A binder at this site on the bacterial endoribonuclease YoeB faced a mixed chemical problem. Aromatic and aliphatic side chains, spread over helices and a short strand, lay beside lysines, aspartates and an arginine. Covering such a surface means shielding its greasy parts from water without burying charges or hydrogen-bonding groups unpaired.

The target sequence: MRNIVFEPKAFQDFNNWARDDKKVYGKIVGLIDDILRNPFDGIGKPEPLKYELKGCWSRRITDEHRLVYRINEDAVIVISCKFHYER

The starting binder, a 119-residue nanobody: QLQLVESGGGLVQPGGSLRLSCEASGFLVSESVMYWYRQAPGKQRELVAFILPNGDTNYADSVKGRFTISRDNAKNTVYLQMNSLRPEDTAIYYCVTLQIRSLTLRFYWGKGTPVTVSS

Structure prediction before any mutation:
Amino acid sequence: MRNIVFEPKAFQDFNNWARDDKKVYGKIVGLIDDILRNPFDGIGKPEPLKYELKGCWSRRITDEHRLVYRINEDAVIVISCKFHYER
Amino acid sequence: QLQLVESGGGLVQPGGSLRLSCEASGFLVSESVMYWYRQAPGKQRELVAFILPNGDTNYADSVKGRFTISRDNAKNTVYLQMNSLRPEDTAIYYCVTLQIRSLTLRFYWGKGTPVTVSS
Repeated sequence: MRNIVFEPKAFQDFNNWARDDKKVYGKIVGLIDDILRNPFDGIGKPEPLKYELKGCWSRRITDEHRLVYRINEDAVIVISCKFHYER
Repeated sequence: QLQLVESGGGLVQPGGSLRLSCEASGFLVSESVMYWYRQAPGKQRELVAFILPNGDTNYADSVKGRFTISRDNAKNTVYLQMNSLRPEDTAIYYCVTLQIRSLTLRFYWGKGTPVTVSS
């Protein structure tokens, strides 16, 4: 089974969700667990990203937030779990 | 080192109750996010409930109002009180935590405790 590796900003946001919005946090945990079983299909409307994010995938957390990740042999790498909301 | 041991599963009639326990070792339940997952035969596993270090809880819609997650920090133990059980609650129930190991994050799973709800 693959490990879960967060980029630093994504890890900070993940921990902030646990404090700030447990419903969003639970959704992210559920999505990550689904990705471990089904990396490219499953819940959250998985779709491949293009251009500068080519090779990454996205799943919907909410209307405003996306879980962005990429996959290699050893890991699910979480790149973002708070998308464009900060603007 | 890190260990999660579930107990309390069994056979119960519809409308009955069970309390599951999860004894943890190698880490502190009070400082961790603790989860209950279940997996019914032929289905994917699903998150049932979790409890945060600050004590806040969350539940899947399918169990809300019937199940209660709680913990006893002195015994390093997490519980799942399951009331008003239905045949669709039949599953293997797993205690789960997310931990940092070797600079990575990983879900750690107990062996599971089976629950059967049947007449």

All structures and changes in binding described here were computed, and none was seen in an experiment. Residues are numbered sequentially along each chain, with no antibody scheme. Each variant was compared with the working design, the best one up to that point.

The first swap, p.Phe107Arg in the binder's CDR3 loop, was predicted to impair binding severely. Phe107 had rested against target Ile4, Val29 and Leu36, whereas the arginine variant could not be placed reliably on the target. An aliphatic patch offers nothing to compensate a buried charge, which was probably the difficulty.

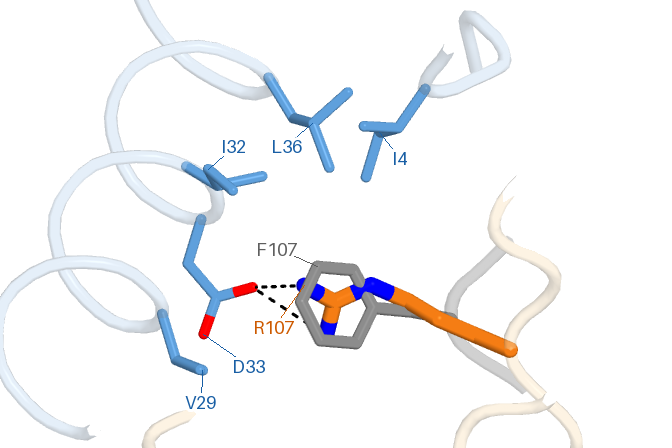
The p.Phe107Arg swap, with the old side chain in gray, the new one in orange, and target Ile4, Val29, Ile32, Asp33 and Leu36 in blue. The close-ups each come from a single predicted structure, whose polar contacts are dashed; the text follows the consensus of the predictions, so the two can differ.

With p.Leu52Val in CDR2, the modelled interface deteriorated sharply. Leu52 had reached target Ala18, Lys22 and Tyr25, and no dependable complex emerged with valine. Valine is also hydrophobic, but it is shorter and branches nearer the backbone, so it may have lacked the necessary reach.

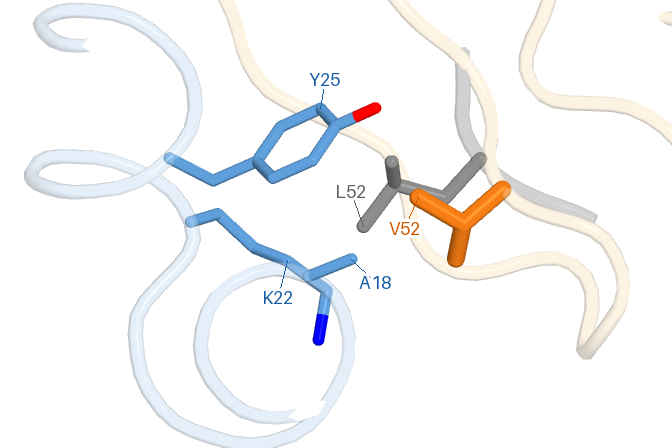
The p.Leu52Val swap beside target Ala18, Lys22 and Tyr25.

Combining p.Phe50Ser and p.Asn58Trp in CDR2 with p.Leu98Tyr in CDR3 greatly impaired predicted binding. Phe50 had covered target Lys22, Tyr25 and Gly26, Asn58 had grazed target Lys22 and Lys23, and Leu98 had met target Phe14. The variant's placement was uncertain. Removing a ring could have left a gap, and adding rings elsewhere could have caused crowding, but no single swap could be blamed.

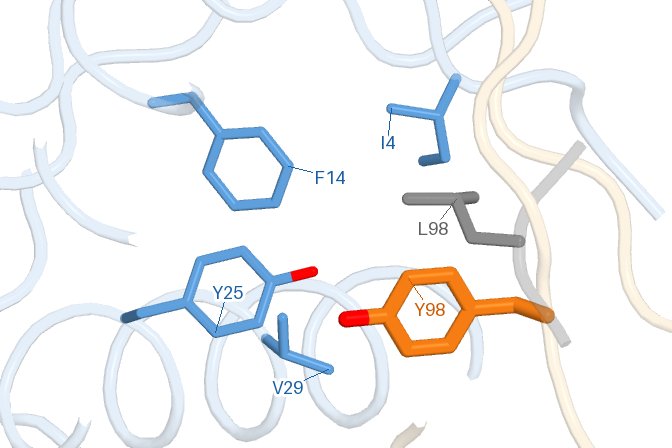
The p.Leu98Tyr swap among target Ile4, Phe14, Tyr25 and Val29.

On its own, p.Phe50Tyr was predicted to impair binding heavily. The phenyl ring had lain against target Lys22, Tyr25 and Gly26, and adding a hydroxyl left no convincing binding arrangement. Glycine lets a neighbouring ring come close to a helix backbone, so there may have been neither room nor a partner for the polar group.

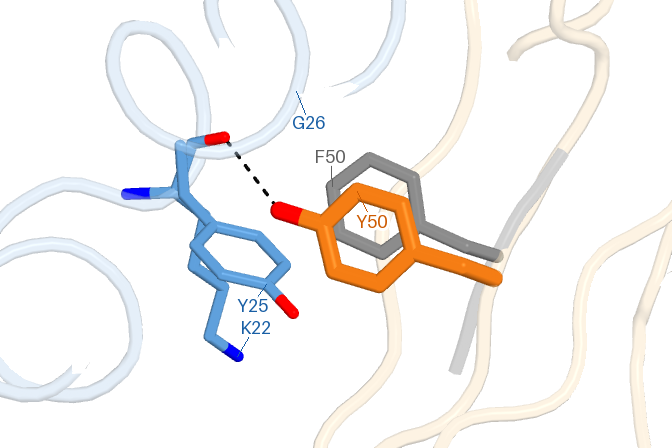
The p.Phe50Tyr swap against target Lys22, Tyr25 and Gly26.

In CDR1, p.Tyr35Trp made the modelled interface deteriorate badly. Tyr35 had hydrogen-bonded to target Tyr25 and leaned on target Val29. The new contacts could not be established, but tryptophan lacks the hydroxyl and has a wider ring system, and either difference might have spoiled the fit.

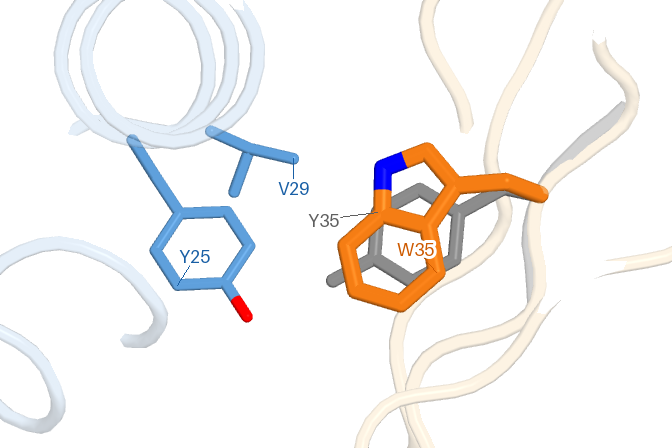
The p.Tyr35Trp swap near target Tyr25 and Val29.

A variant carrying p.Leu52Trp and p.Asp56Ser in CDR2, along with p.Leu98Asp, was predicted to impair binding. The original CDR2 pair had between them contacted target Ala18, Lys22 and Tyr25, while Leu98 had touched target Phe14. A carboxylate beside that ring would plausibly be costly, although without a trustworthy complex the three effects remained unresolved.

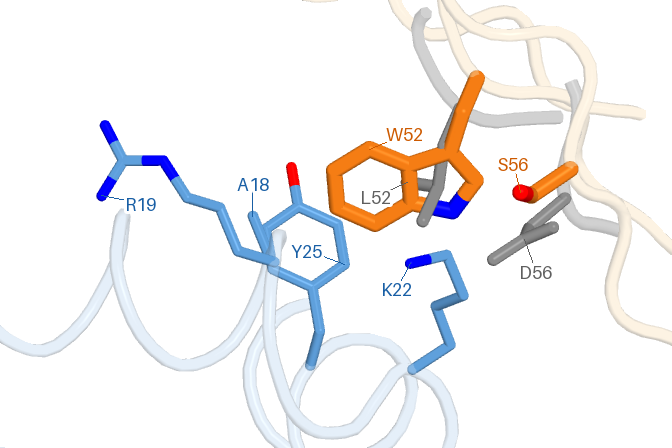
The p.Leu52Trp and p.Asp56Ser swaps with target Ala18, Arg19, Lys22 and Tyr25.

The swap p.Asn58Gly left predicted binding about the same. Asn58 had only brushed target Lys22 and Lys23, and glycine made no lasting contact. Some interactions disappeared elsewhere, including a hydrogen bond from binder Gln44 to target Arg37, at no evident cost. The starting nanobody remained the working design.

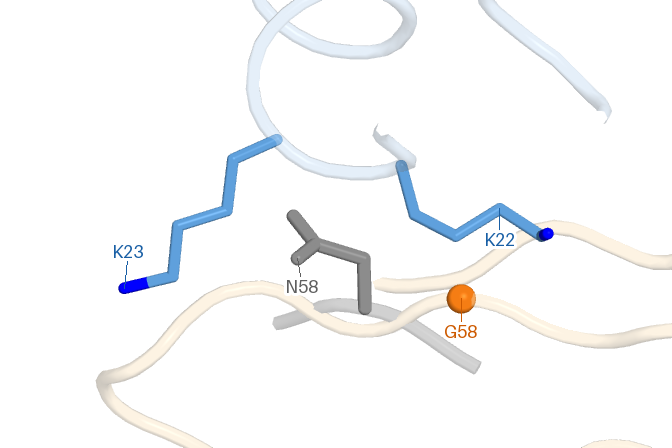
The p.Asn58Gly swap near target Lys22 and Lys23.

Three CDR3 swaps together, p.Ile100Phe, p.Leu103Tyr and p.Leu105Met, were predicted to improve binding greatly. Ile100 had scarcely reached target Phe11, but Phe100 settled against target Phe6, Phe11 and Phe14. Leu103 had made no persistent contact, whereas Tyr103 lay on target Phe6, Pro8 and Phe11 and formed a backbone-to-backbone hydrogen bond with Phe6. Met105 kept the leucine's backbone bond to target Ile4, while its packing shifted from target Phe6 and Phe11 to Ile4, Phe6, Phe14 and Ile32.

The new rings and the flexible methionine probably suited this broad hydrophobic surface, and the backbone bonds paired the loop with the target's strand. The gain belonged to the set as a whole, and all three swaps entered the working design.

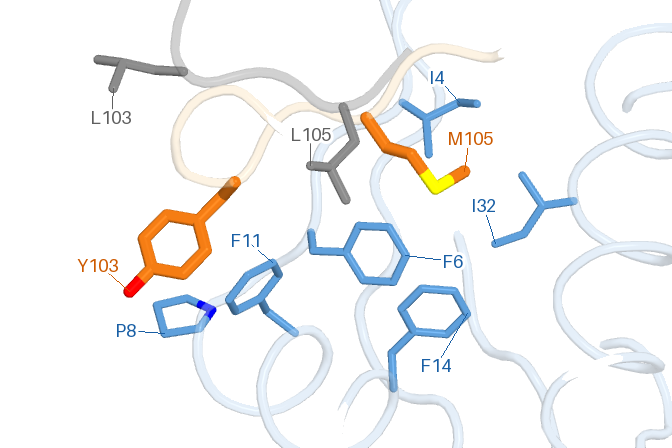
The p.Leu105Met and p.Leu103Tyr swaps with target Ile4, Phe6, Pro8, Phe11, Phe14 and Ile32.

After p.Tyr103Met, the modelled interface deteriorated steeply. Methionine kept neither the tyrosine's packing on target Phe6, Pro8 and Phe11 nor its backbone bond, and binder Phe100 also lost touch with target Phe6. Since leucine had likewise failed to engage here, a ring seemed to help hold this part of the loop against the strand.

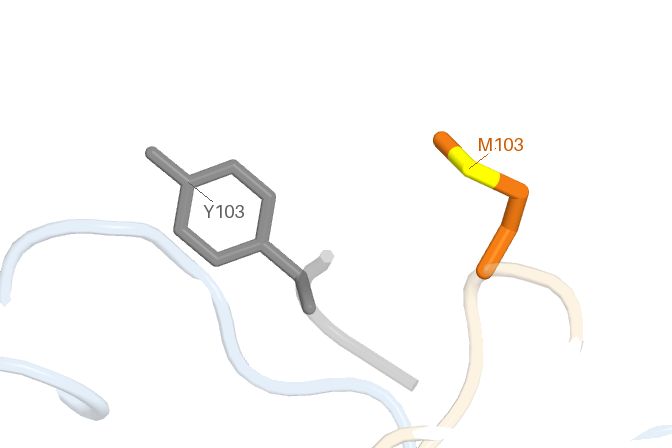
The p.Tyr103Met swap, with the old binder superimposed on the new pose.

Applied to the updated working design, p.Asn58Gly was predicted to impair binding strongly. Asn58 had by now settled against target Lys22, which glycine hardly reached. Binder Tyr35, Phe50 and Leu98 also lost packing on target Tyr25, Gly26 and Val29, respectively. New contacts, including a salt bridge from binder Asp61 to target Lys23, evidently did not compensate. The cost of this swap thus depended on the rest of the binder, perhaps because the asparagine now sat closer to the target.

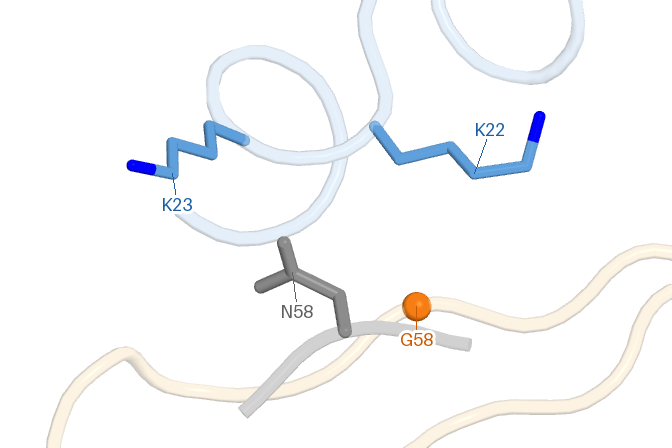
The p.Asn58Gly swap alongside target Lys22 and Lys23.

In CDR3, p.Ser102Gly improved the modelled interface and was carried forward. Both residues only skimmed target Phe11, so the contacts did not explain the gain. Glycine allows backbone angles that are difficult for other residues and may have eased the turn between binder Phe100 and Tyr103.

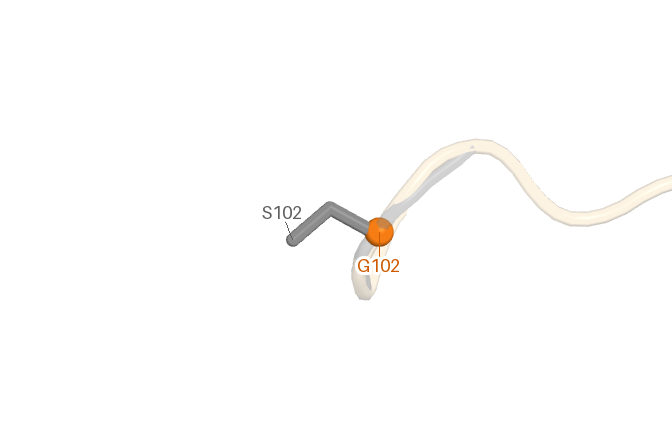
A close view of the p.Ser102Gly swap.

Predicted binding was essentially unchanged by p.Leu52Tyr. Leu52 at this stage rested on target Ala18 alone, while tyrosine also hydrogen-bonded to that residue's backbone and reached target Lys22 and Tyr25. Binder Val33, however, lost its contact with Tyr25. The extra interactions may have been offset by that loss or by the cost of taking a hydroxyl out of water, and the working design kept leucine.

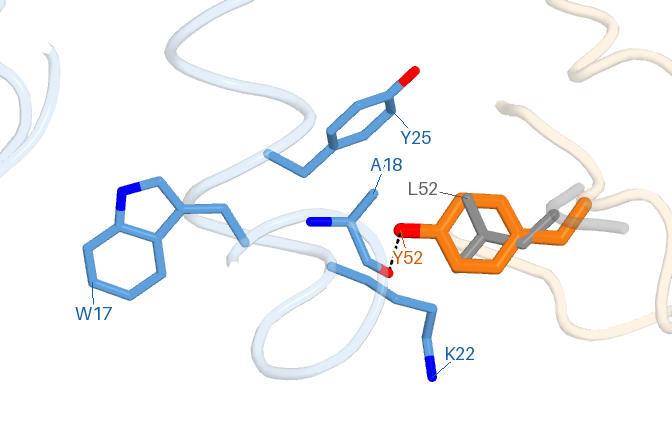
The p.Leu52Tyr swap beside target Trp17, Ala18, Lys22 and Tyr25.

With p.Phe50Asn, the modelled interface deteriorated drastically. The ring that had covered target Lys22, Tyr25 and Gly26 was gone, and the binder could no longer be positioned with confidence. A small polar amide was probably a poor cover for this stretch of helix, consistent with the earlier result for the hydroxyl-bearing tyrosine.

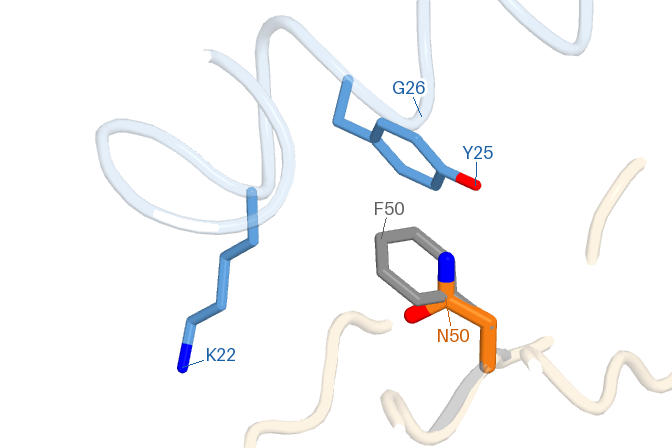
The p.Phe50Asn variant superimposed on the earlier design's pose, with target Lys22, Tyr25 and Gly26.

The CDR3 swap p.Leu98His was predicted to improve binding and joined the working design. Leu98 had been lying against target Val29, whereas histidine made only glancing contact with target Phe14 and Tyr25. Binder Leu52 regained contact with Tyr25, but binder Tyr35 lost its hydrogen bond and packing there, and Met105 parted from target Ile32. These contacts gave no clear reason for the improvement.

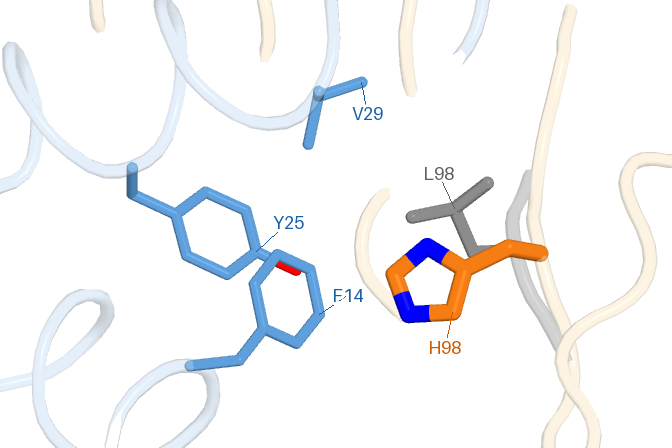
The p.Leu98His swap among target Phe14, Tyr25 and Val29.

Under p.Phe50Leu, predicted binding held roughly steady. Leucine only grazed target Tyr25 and Gly26, where phenylalanine had pressed on both and on Lys22. Set beside tyrosine and asparagine, though these were tried in earlier designs, the result suggested that nonpolar character mattered more here than aromaticity. Phe50 was retained.

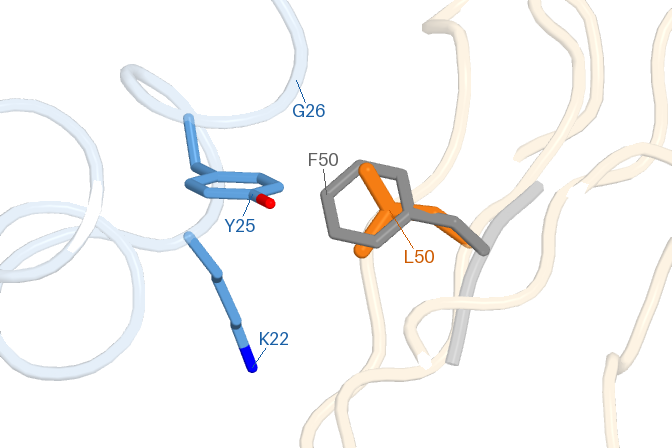
The p.Phe50Leu swap facing target Lys22, Tyr25 and Gly26.

Together, p.Asp56Tyr, p.Phe100Ile and p.Tyr103Phe were predicted to impair binding. Binder position 56 stayed at the fringe of target Lys22, and Phe103 preserved the backbone bond to target Phe6 and the packing on Pro8 and Phe11. Ile100, however, retained only target Phe11, giving up Phe6 and Phe14. That loss was the likeliest explanation, although the swap was not tested alone. The returning hydrogen bond from binder Tyr35 to target Tyr25 did not make up the difference, and the variant was set aside.

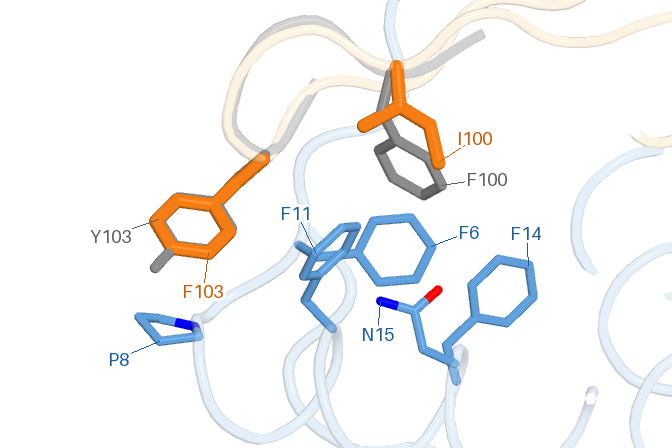
The p.Tyr103Phe and p.Phe100Ile swaps with target Phe6, Pro8, Phe11, Phe14 and Asn15.

The best design overall therefore carried p.Leu98His, p.Ile100Phe, p.Ser102Gly, p.Leu103Tyr and p.Leu105Met. Its predicted binding was greatly improved over the start, and its interface was modelled with confidence.

Its sequence: QLQLVESGGGLVQPGGSLRLSCEASGFLVSESVMYWYRQAPGKQRELVAFILPNGDTNYADSVKGRFTISRDNAKNTVYLQMNSLRPEDTAIYYCVTHQFRGYTMRFYWGKGTPVTVSS

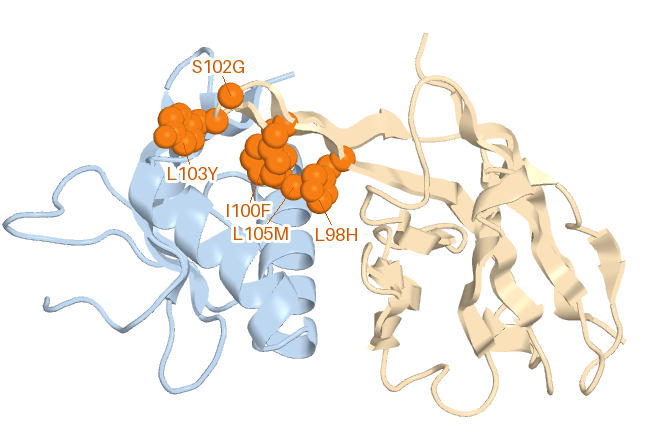
The whole final complex, with the target in pale blue, the binder in pale orange and the side chains that differ from the start as orange spheres.

Against this target, the predictions favored a CDR3 that paired its backbone with target Ile4 and Phe6 while covering the surrounding hydrophobic surface. On the binder, that meant aromatic rings at 100 and 103, accompanied by methionine at 105, with phenylalanine at 107 over target Ile4, Val29 and Leu36. Glycine at 102 and histidine at 98 were also preferred, for reasons the contacts left open.

Along the target's helical face, the predictions favored a nonpolar phenylalanine or leucine at binder position 50, the reach of leucine or tyrosine at 52, tyrosine over tryptophan at 35, and asparagine over glycine at 58 once CDR3 had gained its rings. Binder Gln44 and Arg45 supplied polar contacts to target Arg37 and Asp33, though neither was varied. The changes to avoid, by these predictions, were a positive charge at 107, polar groups at 50, a shortened side chain at 52, and loss of the ring at 103 or, less certainly, at 100.